Interviewer: Our target comes from glutamine--fructose-6-phosphate aminotransferase (GlmS) of Sulfurisphaera tokodaii: VIEEIKNAERVIVIGAGTSYHAGLYFSIELNRLGINSLPVIASEYYNVRSKKGDLVFAISQSGETIDVLQGIRMMRNSGAKIISLTNVIESAIARESDYKIYMRAGPEIGVAATKTFTTQLASILFILSVLKKENLKKMEK

The starting design is an antibody Fv, numbered sequentially along each chain: VH: EVQLVQSGAEVKKPGATVKISCKVSGGTFSSYAIHWVQQAPGKGLEWMGRINPSGGSTSYNQKFKDKATITADKSTDTAYMELSSLRSEDTAVYFCARGTSSGYTAPDSFDYWGQGTLVTVSS VL: DIQMTQSPSSVSASVGDRVTITCKASQGIDSSVAWYQQKPGKAPKLLIYAADDLQSGVPSRFSGSGSGTDFTLTISSLQPEDFATYYCQQYDDYTFGGGTKVEIK

Structure prediction before any mutation:
């Protein structure tokens, strides 16, 4: 996943509701790291034309958010690769993604689900921390 | 898992009308455009039009806009194509196919196809 | 309308051969190209979408390439079940190529 983000010509981050806001934060931080990124409200997916070289980061806790699913289908048909961030194995969005991140992956010590936005942010912060660490290594040569 | 099942073969006389059905199972009907494709005997494939089942919006190949009428019934998960004023050159196999999106903004490749319906127009 | 010129119209080949089929679009269409396989009396089957992305369940001997106007479907090692007619389709406005029949010998 990290290598895909680093190599993408553009990272399109799509989500609905609170997932959009998590995606907006991610997109802002990617741009600050020099990674071209576009946040997309899922219901407005049809306003975005994707192409080969785009990476779509789809955020949906359930993996069944219809506007996100419709958006990734259109963008995949235009040549984009899809990464999903979801909490449901074998959800529609996960099944139709090229790469999958599950928010409860790793040591899940029974944490409550309010928590959907917090878990999305935690996953995003982890990805960003790895990208920032790799960026610092490049600066040191 | 996703299946498109079309109505059976039809034999019609010139001037008649035929209505072909395409029932979708194993998926969410209203989330995907349904496209119709003509294949004349021994010929290639030609796109006829599509419908977005959610809102009922349609788009047609100009060649077929006065020949075909595409509709959908969300309560039965079935799309229909009616061909009017049949002529002998309308003899063909007609396929329905599911687009990978709702069809509002294409692009839309066709991932599942019906088995085809042969319509024969002869006097 | 965007025209898709598909060539050749037919290919005679043996099992194990590498088969290459091309489509040329009358204008740039980025990567909005699909390839379908059709056997006699059957519906087309999606093989490739977005010019080079393999549809789930399709054997890896099938591959696509190209962007812009020139697109290619390649079968790296022809199998007996691959004798069929193949169609390209651009899906900006849904036109098909004329088809390529792949025949034995």
């Amino acid at each position: 996943v990290i290598e895909e983000i680093k190599n993408a010509e553009r990272v399109i981050v799509i989500g609905a509701g609170t997932s959009y806001h998590a995606g907006l934060y991610f997109s802002i931080e990617l741009n600050r790291l020099g990674i071209n990124s576009l946040p997309v409200i899922a219901s407005e997916y049809y306003n975005v034309r994707s192409k080969k070289g785009d990476l779509v980061f789809a955020i949906s806790q359930s993996g069944e958010t219809i506007d996100v699913l419709q958006g990734i289908r259109m963008m995949r048909n235009s040549g984009a690769k899809i990464i999903s961030l979801t909490n449901v194995i074998e959800s529609a969005i996960a099944r139709e993604s090229d790469y999958k991140i599950y928010m409860r992956a790793g040591p899940e010590i029974g944490v409550a689900a309010t928590k959907t936005f917090t878990t999305q942010l935690a996953s995003i912060l982890f990805i960003l921390s790895v990208l920032k660490k790799e960026n610092l290594k490049k600066m040191e040569k | 898992e996703v299946q498109l099942v079309q109505s059976g073969a039809e034999v019609k006389k010139p001037g008649a009308t035929v209505k072909i059905s395409c029932k979708v199972s194993g998926g969410t009907f209203s989330s995907y455009a349904i496209h119709w494709v003509q294949q004349a005997p021994g010929k290639g494939l030609e796109w006829m039009g599509r419908i977005n089942p959610s809102g009922g919006s349609t788009s047609y190949n100009q060649k077929f806009k006065d020949k075909a009428t595409i509709t959908a019934d969300k309560s039965t998960d079935t799309a229909y194509m009616e061909l009017s004023s049949l002529r002998s050159e309308d003899t063909a196999v007609y396929f329905c196919a599911r687009g990978t999106s709702s069809g509002y903004t294409a692009p839309d490749s066709f991932d599942y196809w019906g088995q085809g319906t042969l319509v024969t127009v002869s006097s | 309308d965007i025209q898709m010129t598909q060539s050749p119209s037919s290919v005679s080949a043996s099992v194990g051969d590498r088969v290459t089929i091309t489509c040329k679009a009358s204008q740039g269409i980025d990567s909005s190209v699909a390839w379908y396989q059709q056997k006699p009396g059957k519906a087309p089957k999606l093989l490739i979408y977005a010019a080079d992305d393999l549809q789930s369940g399709v054997p890896s001997r099938f591959s696509g390439s190209g962007s812009g106007t020139d697109f290619t479907l390649t079968i790296s090692s022809l199998q007996p079940e691959d004798f069929a007619t193949y169609y390209c389709q651009q899906y900006d406005d849904y036109t098909f190529g004329g088809g390529t029949k792949v025949e034995i010998k």

How does it sit?

Designer: It has no reliably predicted pose. Every structure and binding outcome here is computed, with no measurement behind it. I call antibody residues heavy or light; all others are the target's.

Interviewer: The first round makes heavy S101Y/T105P and light S32Y, with no established contacts to lose. Is that neutral for binding?

Designer: No, it's predicted to be highly beneficial, and becomes the incumbent, our best so far. Heavy Y101 lies against R73 and M74. Light Y32 meets R49 and S78 and hydrogen-bonds to the S50 backbone, while heavy P105 has no lasting contact. Tyrosines plausibly supply surface that serines lack, though no edit is isolated.

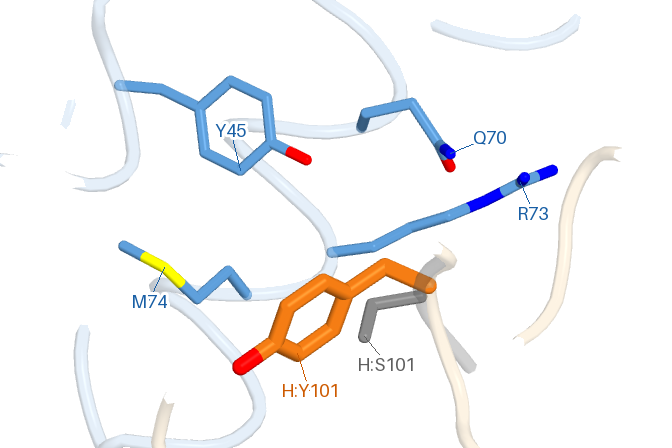
Heavy S101Y, old side chain gray and new orange, with target Y45, Q70, R73 and M74 in blue. In every panel, a dashed line is a polar contact in that particular model; some don't hold up in repeat predictions, and the text doesn't count them.

Interviewer: Heavy S31 and light A50 hydrogen-bond through their backbones to Q70 and K52 respectively, and heavy D108 bonds to N77. Could heavy S31W/D108Q with light A50Y boost binding?

Designer: No, binding is predicted to fall sharply, and no dependable pose remains. Large rings may not fit where small residues approach closely, but losing the aspartate could also matter.

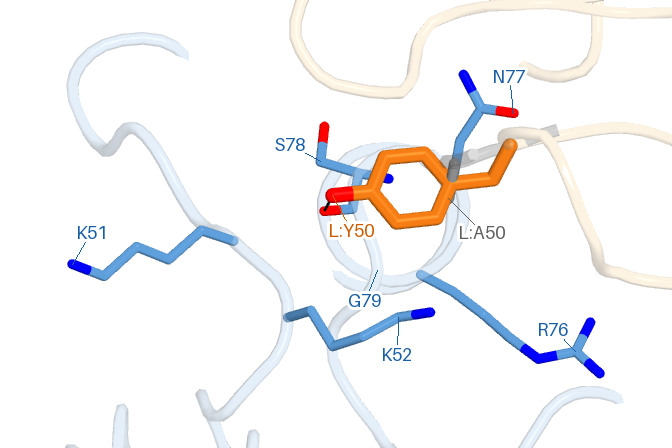
Light A50Y with target K51, K52, N77 and S78.

Interviewer: Heavy Y32 rests on and hydrogen-bonds to R73; light Y91 rests on N77 and bonds to its backbone. Can you tell me whether heavy Y32Q with light Y91T damages the interface?

Designer: Yes, binding is expected to suffer badly, and the pose becomes uncertain. I infer that at least one tyrosine is needed for its combination of ring and hydroxyl.

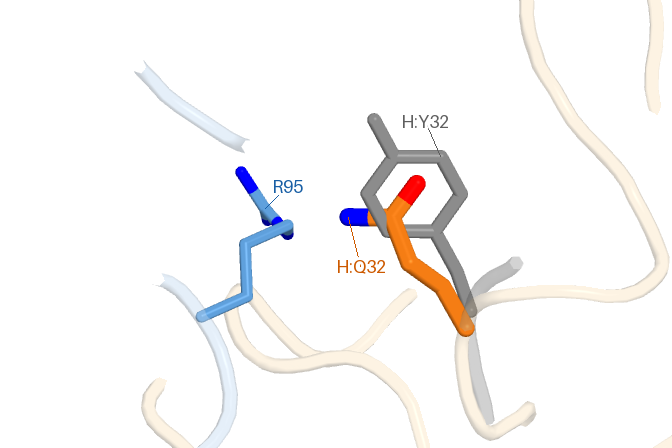
Heavy Y32Q, with the old binder laid onto the new pose, and target R95.

Interviewer: Next comes heavy N52D/P105T/S109Y. Only the serine holds a contact, a hydrogen bond to N77. Where does this land relative to the incumbent?

Designer: Above it in the predictions, so it takes over. Heavy Y109 lies against N77, while the other two remain unengaged. N77 also gains a hydrogen bond from heavy T100 and packing from light Y32, although contacts with Y45 and K52 are lost. Enclosing N77 may explain the gain.

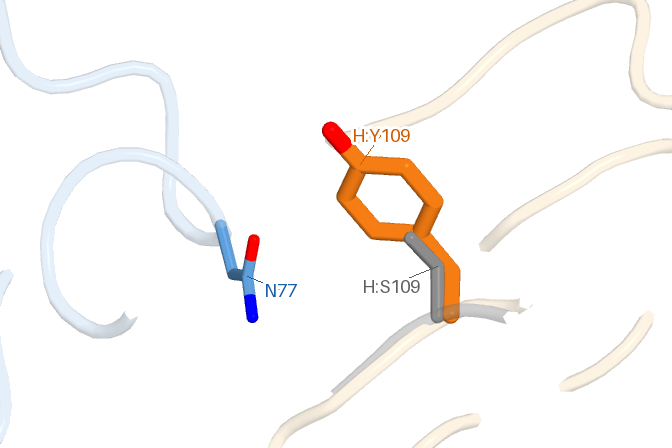
Heavy S109Y with target N77.

Interviewer: Hypothetically, would heavy D52N with light A51T, both at positions without stable contacts, make binding worse or better?

Designer: Worse, as modelled, so both are dropped. Neither new residue engages, and light S31 gains contact with K52. The contacts don't explain the decline.

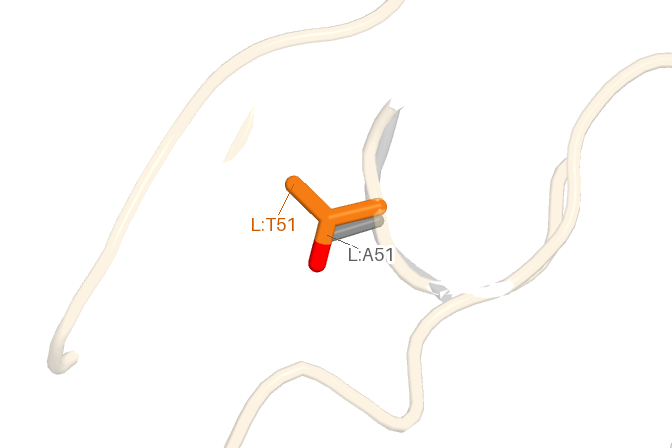
Light A51T, with no target residue close enough to draw.

Interviewer: Heavy T100 hydrogen-bonds to N77, and heavy Y101 covers R73 and M74. Is binding better after heavy T100N/Y101L, or not?

Designer: Not better; it's predicted to be about unchanged, and the incumbent stays. Leucine keeps both packing partners, while asparagine only grazes R73 and N77. Hydrogen bonds elsewhere shift from Q70 toward R73 and E96, perhaps compensating.

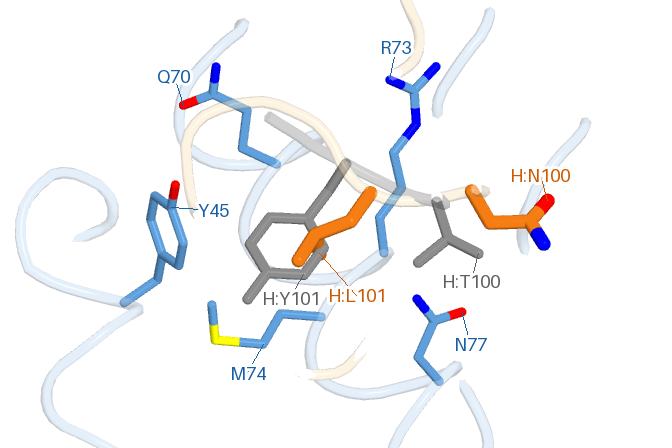
Heavy T100N/Y101L with target Y45, Q70, R73, M74 and N77.

Interviewer: Heavy T105P with light K24Q replaces two residues lacking regular target partners. Is that neutral?

Designer: Yes, essentially neutral by computation. Neither replacement finds a partner, and the incumbent stands.

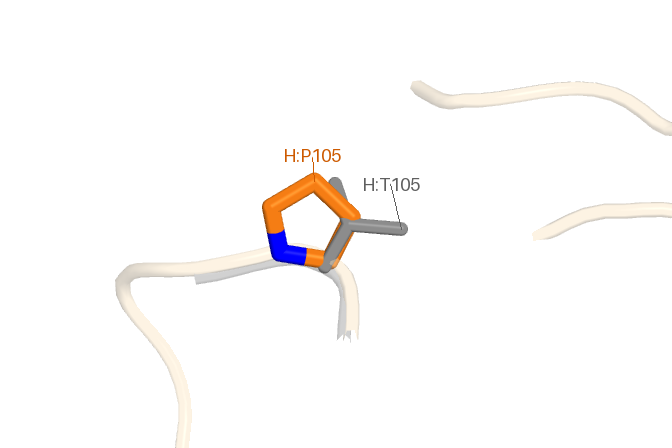
Heavy T105P, with no target residue in drawing range.

Interviewer: Could heavy T105P with light K24Q/G28D boost binding? The glycine has no lasting contact either.

Designer: No, predicted binding stays about level, so nothing is kept. The edited residues remain unengaged. Light D30 and light S31 now touch K51 and K52 respectively, apparently adding little.

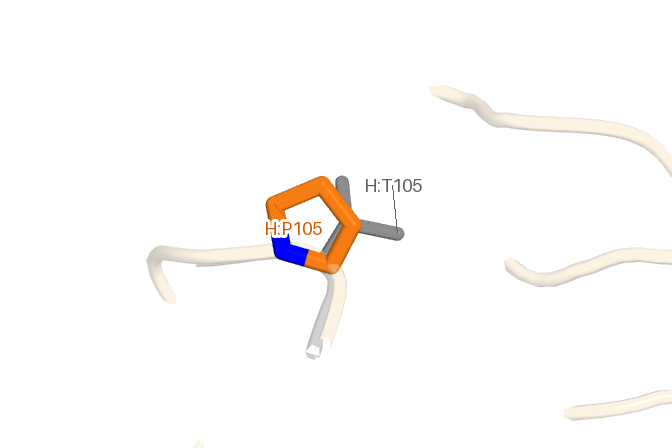
Heavy T105P, without nearby target residues.

Interviewer: Can you tell me whether light G28D/V33L, again at positions without steady contacts, damages the interface?

Designer: No, binding is expected to hold, and the incumbent remains. Neither residue engages directly. The same two lysine contacts appear, while heavy S102 loses its backbone bond to Q70.

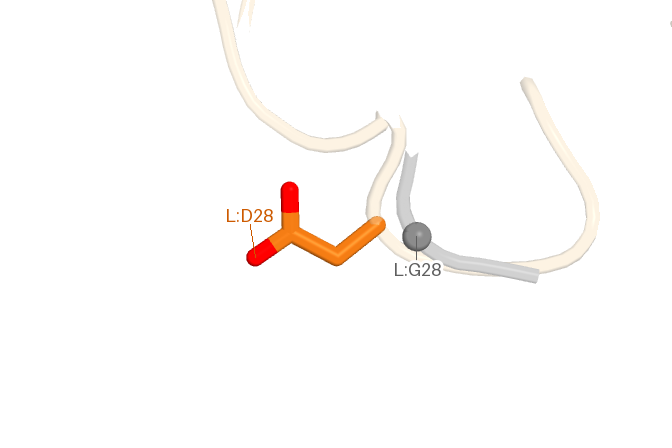
Light G28D, with no target residue near enough to show.

Interviewer: Where does heavy D52N/T105P with light K24Q land? None of the old residues holds on to the target.

Designer: Slightly above the incumbent in predicted binding, so it is carried forward. The edited residues still lack partners, but the heavy G103 backbone gains a bond to Q70, perhaps through a subtle loop adjustment. Undoing both edits that accompanied heavy S109Y suggests that tyrosine drove its round's gain. Likewise, light A51T now looks the likelier cause of its round's decline.

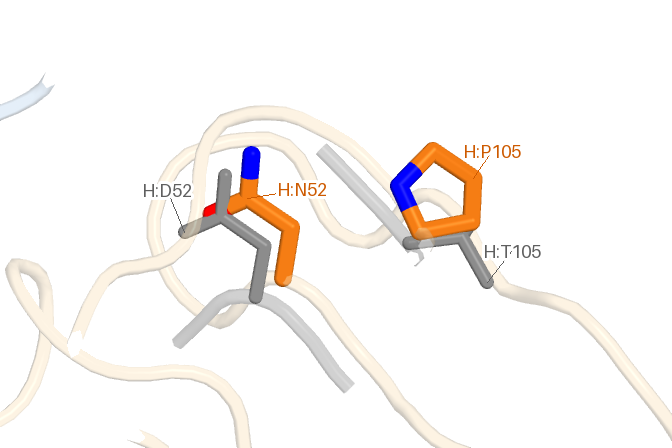
Heavy D52N/T105P, with no target residue in range.

Interviewer: Hypothetically, would heavy P105T with light G28E/V33L make binding worse or better? All three positions lack stable contacts.

Designer: Neither, as predicted, so the incumbent stays. The replacements find no partners, and heavy D108 loses its bond to N77 without evident cost.

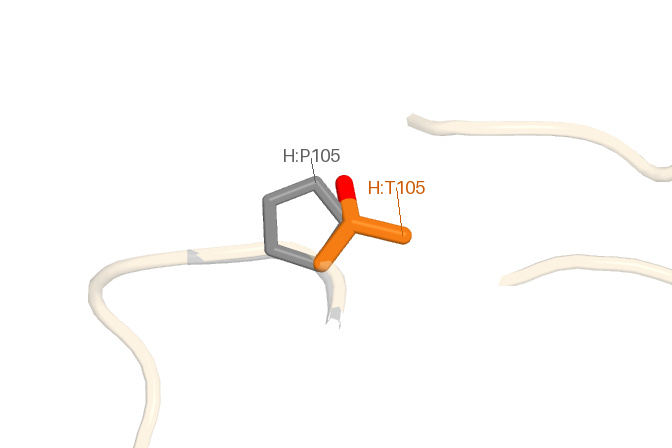
Heavy P105T, with no target residue close by.

Interviewer: Heavy T100 still hydrogen-bonds to N77. Is binding better after heavy T100Y alone, or not?

Designer: It's predicted to be far worse. The tyrosine gives up N77, lies against R73 and bonds to E96, while three backbone bonds to Q70 disappear. Asparagine also lost the N77 bond yet was tolerated alongside heavy Y101L, so I suspect the ring's bulk displaces the loop.

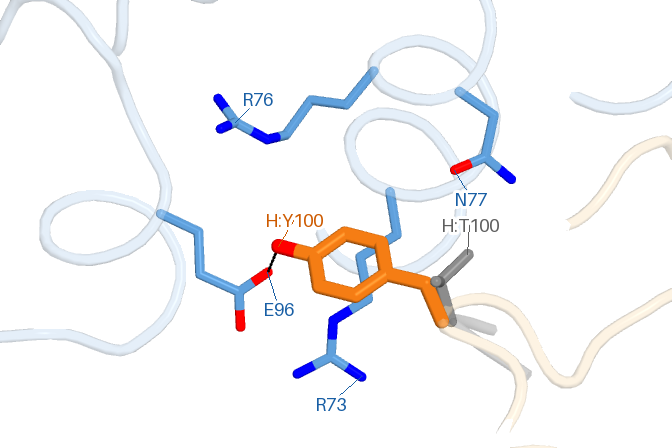
Heavy T100Y with target R73, R76, N77 and E96.

Interviewer: Is light G28D/V33L neutral on this incumbent, where neither position has a regular partner?

Designer: Yes, about neutral in the model. No contacts change, and the edits aren't kept.

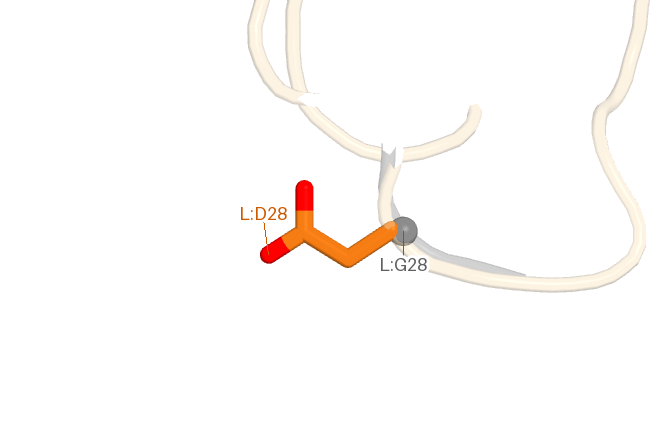
Light G28D, without target residues in drawing distance.

Interviewer: Heavy Y101 now spans Y45, R73 and M74. Could heavy Y101V boost binding?

Designer: No, binding is predicted to decline. Valine keeps R73 and M74 but misses Y45, two backbone bonds to Q70 go, and heavy A106 replaces heavy P107 against M74. Leucine was tolerated earlier, alongside heavy T100N, without touching Y45, so valine's shorter, beta-branched shape may be the trouble.

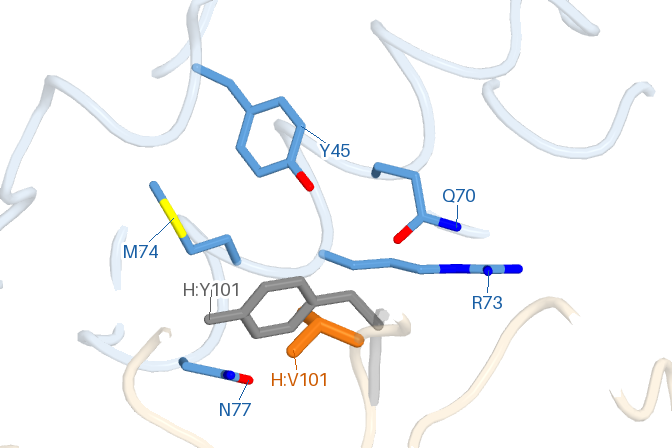
Heavy Y101V with target Y45, Q70, R73, M74 and N77.

Interviewer: Which design comes out best overall?

Designer: The incumbent, carrying heavy S101Y/T105P/S109Y and light K24Q/S32Y. It has a confidently modelled interface and is predicted to bind far better than the start: VH: EVQLVQSGAEVKKPGATVKISCKVSGGTFSSYAIHWVQQAPGKGLEWMGRINPSGGSTSYNQKFKDKATITADKSTDTAYMELSSLRSEDTAVYFCARGTYSGYPAPDYFDYWGQGTLVTVSS VL: DIQMTQSPSSVSASVGDRVTITCQASQGIDSYVAWYQQKPGKAPKLLIYAADDLQSGVPSRFSGSGSGTDFTLTISSLQPEDFATYYCQQYDDYTFGGGTKVEIK

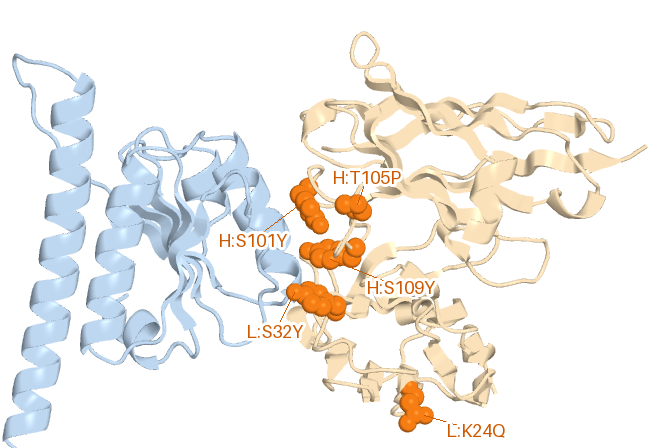
The final complex, target pale blue and binder pale orange, with side chains that differ from the start as orange spheres.

Interviewer: What does this target want from a binder?

Designer: The predictions favor broad side chains against its helices: tyrosine at heavy 101 over Y45, R73 and M74, with leucine a possible substitute, and tyrosines at heavy 109, light 32 and light 91 around N77. Heavy Y32 holds R73, while heavy S31, S102 and G103 hydrogen-bond to Q70. The target's basic loop meets aspartates, with light D30 and D92 forming salt bridges to R49, and light D52 and D53 to K52, though no edit tests these.

They also favor keeping heavy 100 compact and polar, avoiding a bulky ring there or valine at heavy 101. Combined edits caution, less specifically, against enlarging heavy S31 and light A50 while neutralizing heavy D108, against removing heavy Y32 and light Y91 together, and against threonine at light 51. Extra acidic residues at light 28, away from the target, bring no predicted benefit.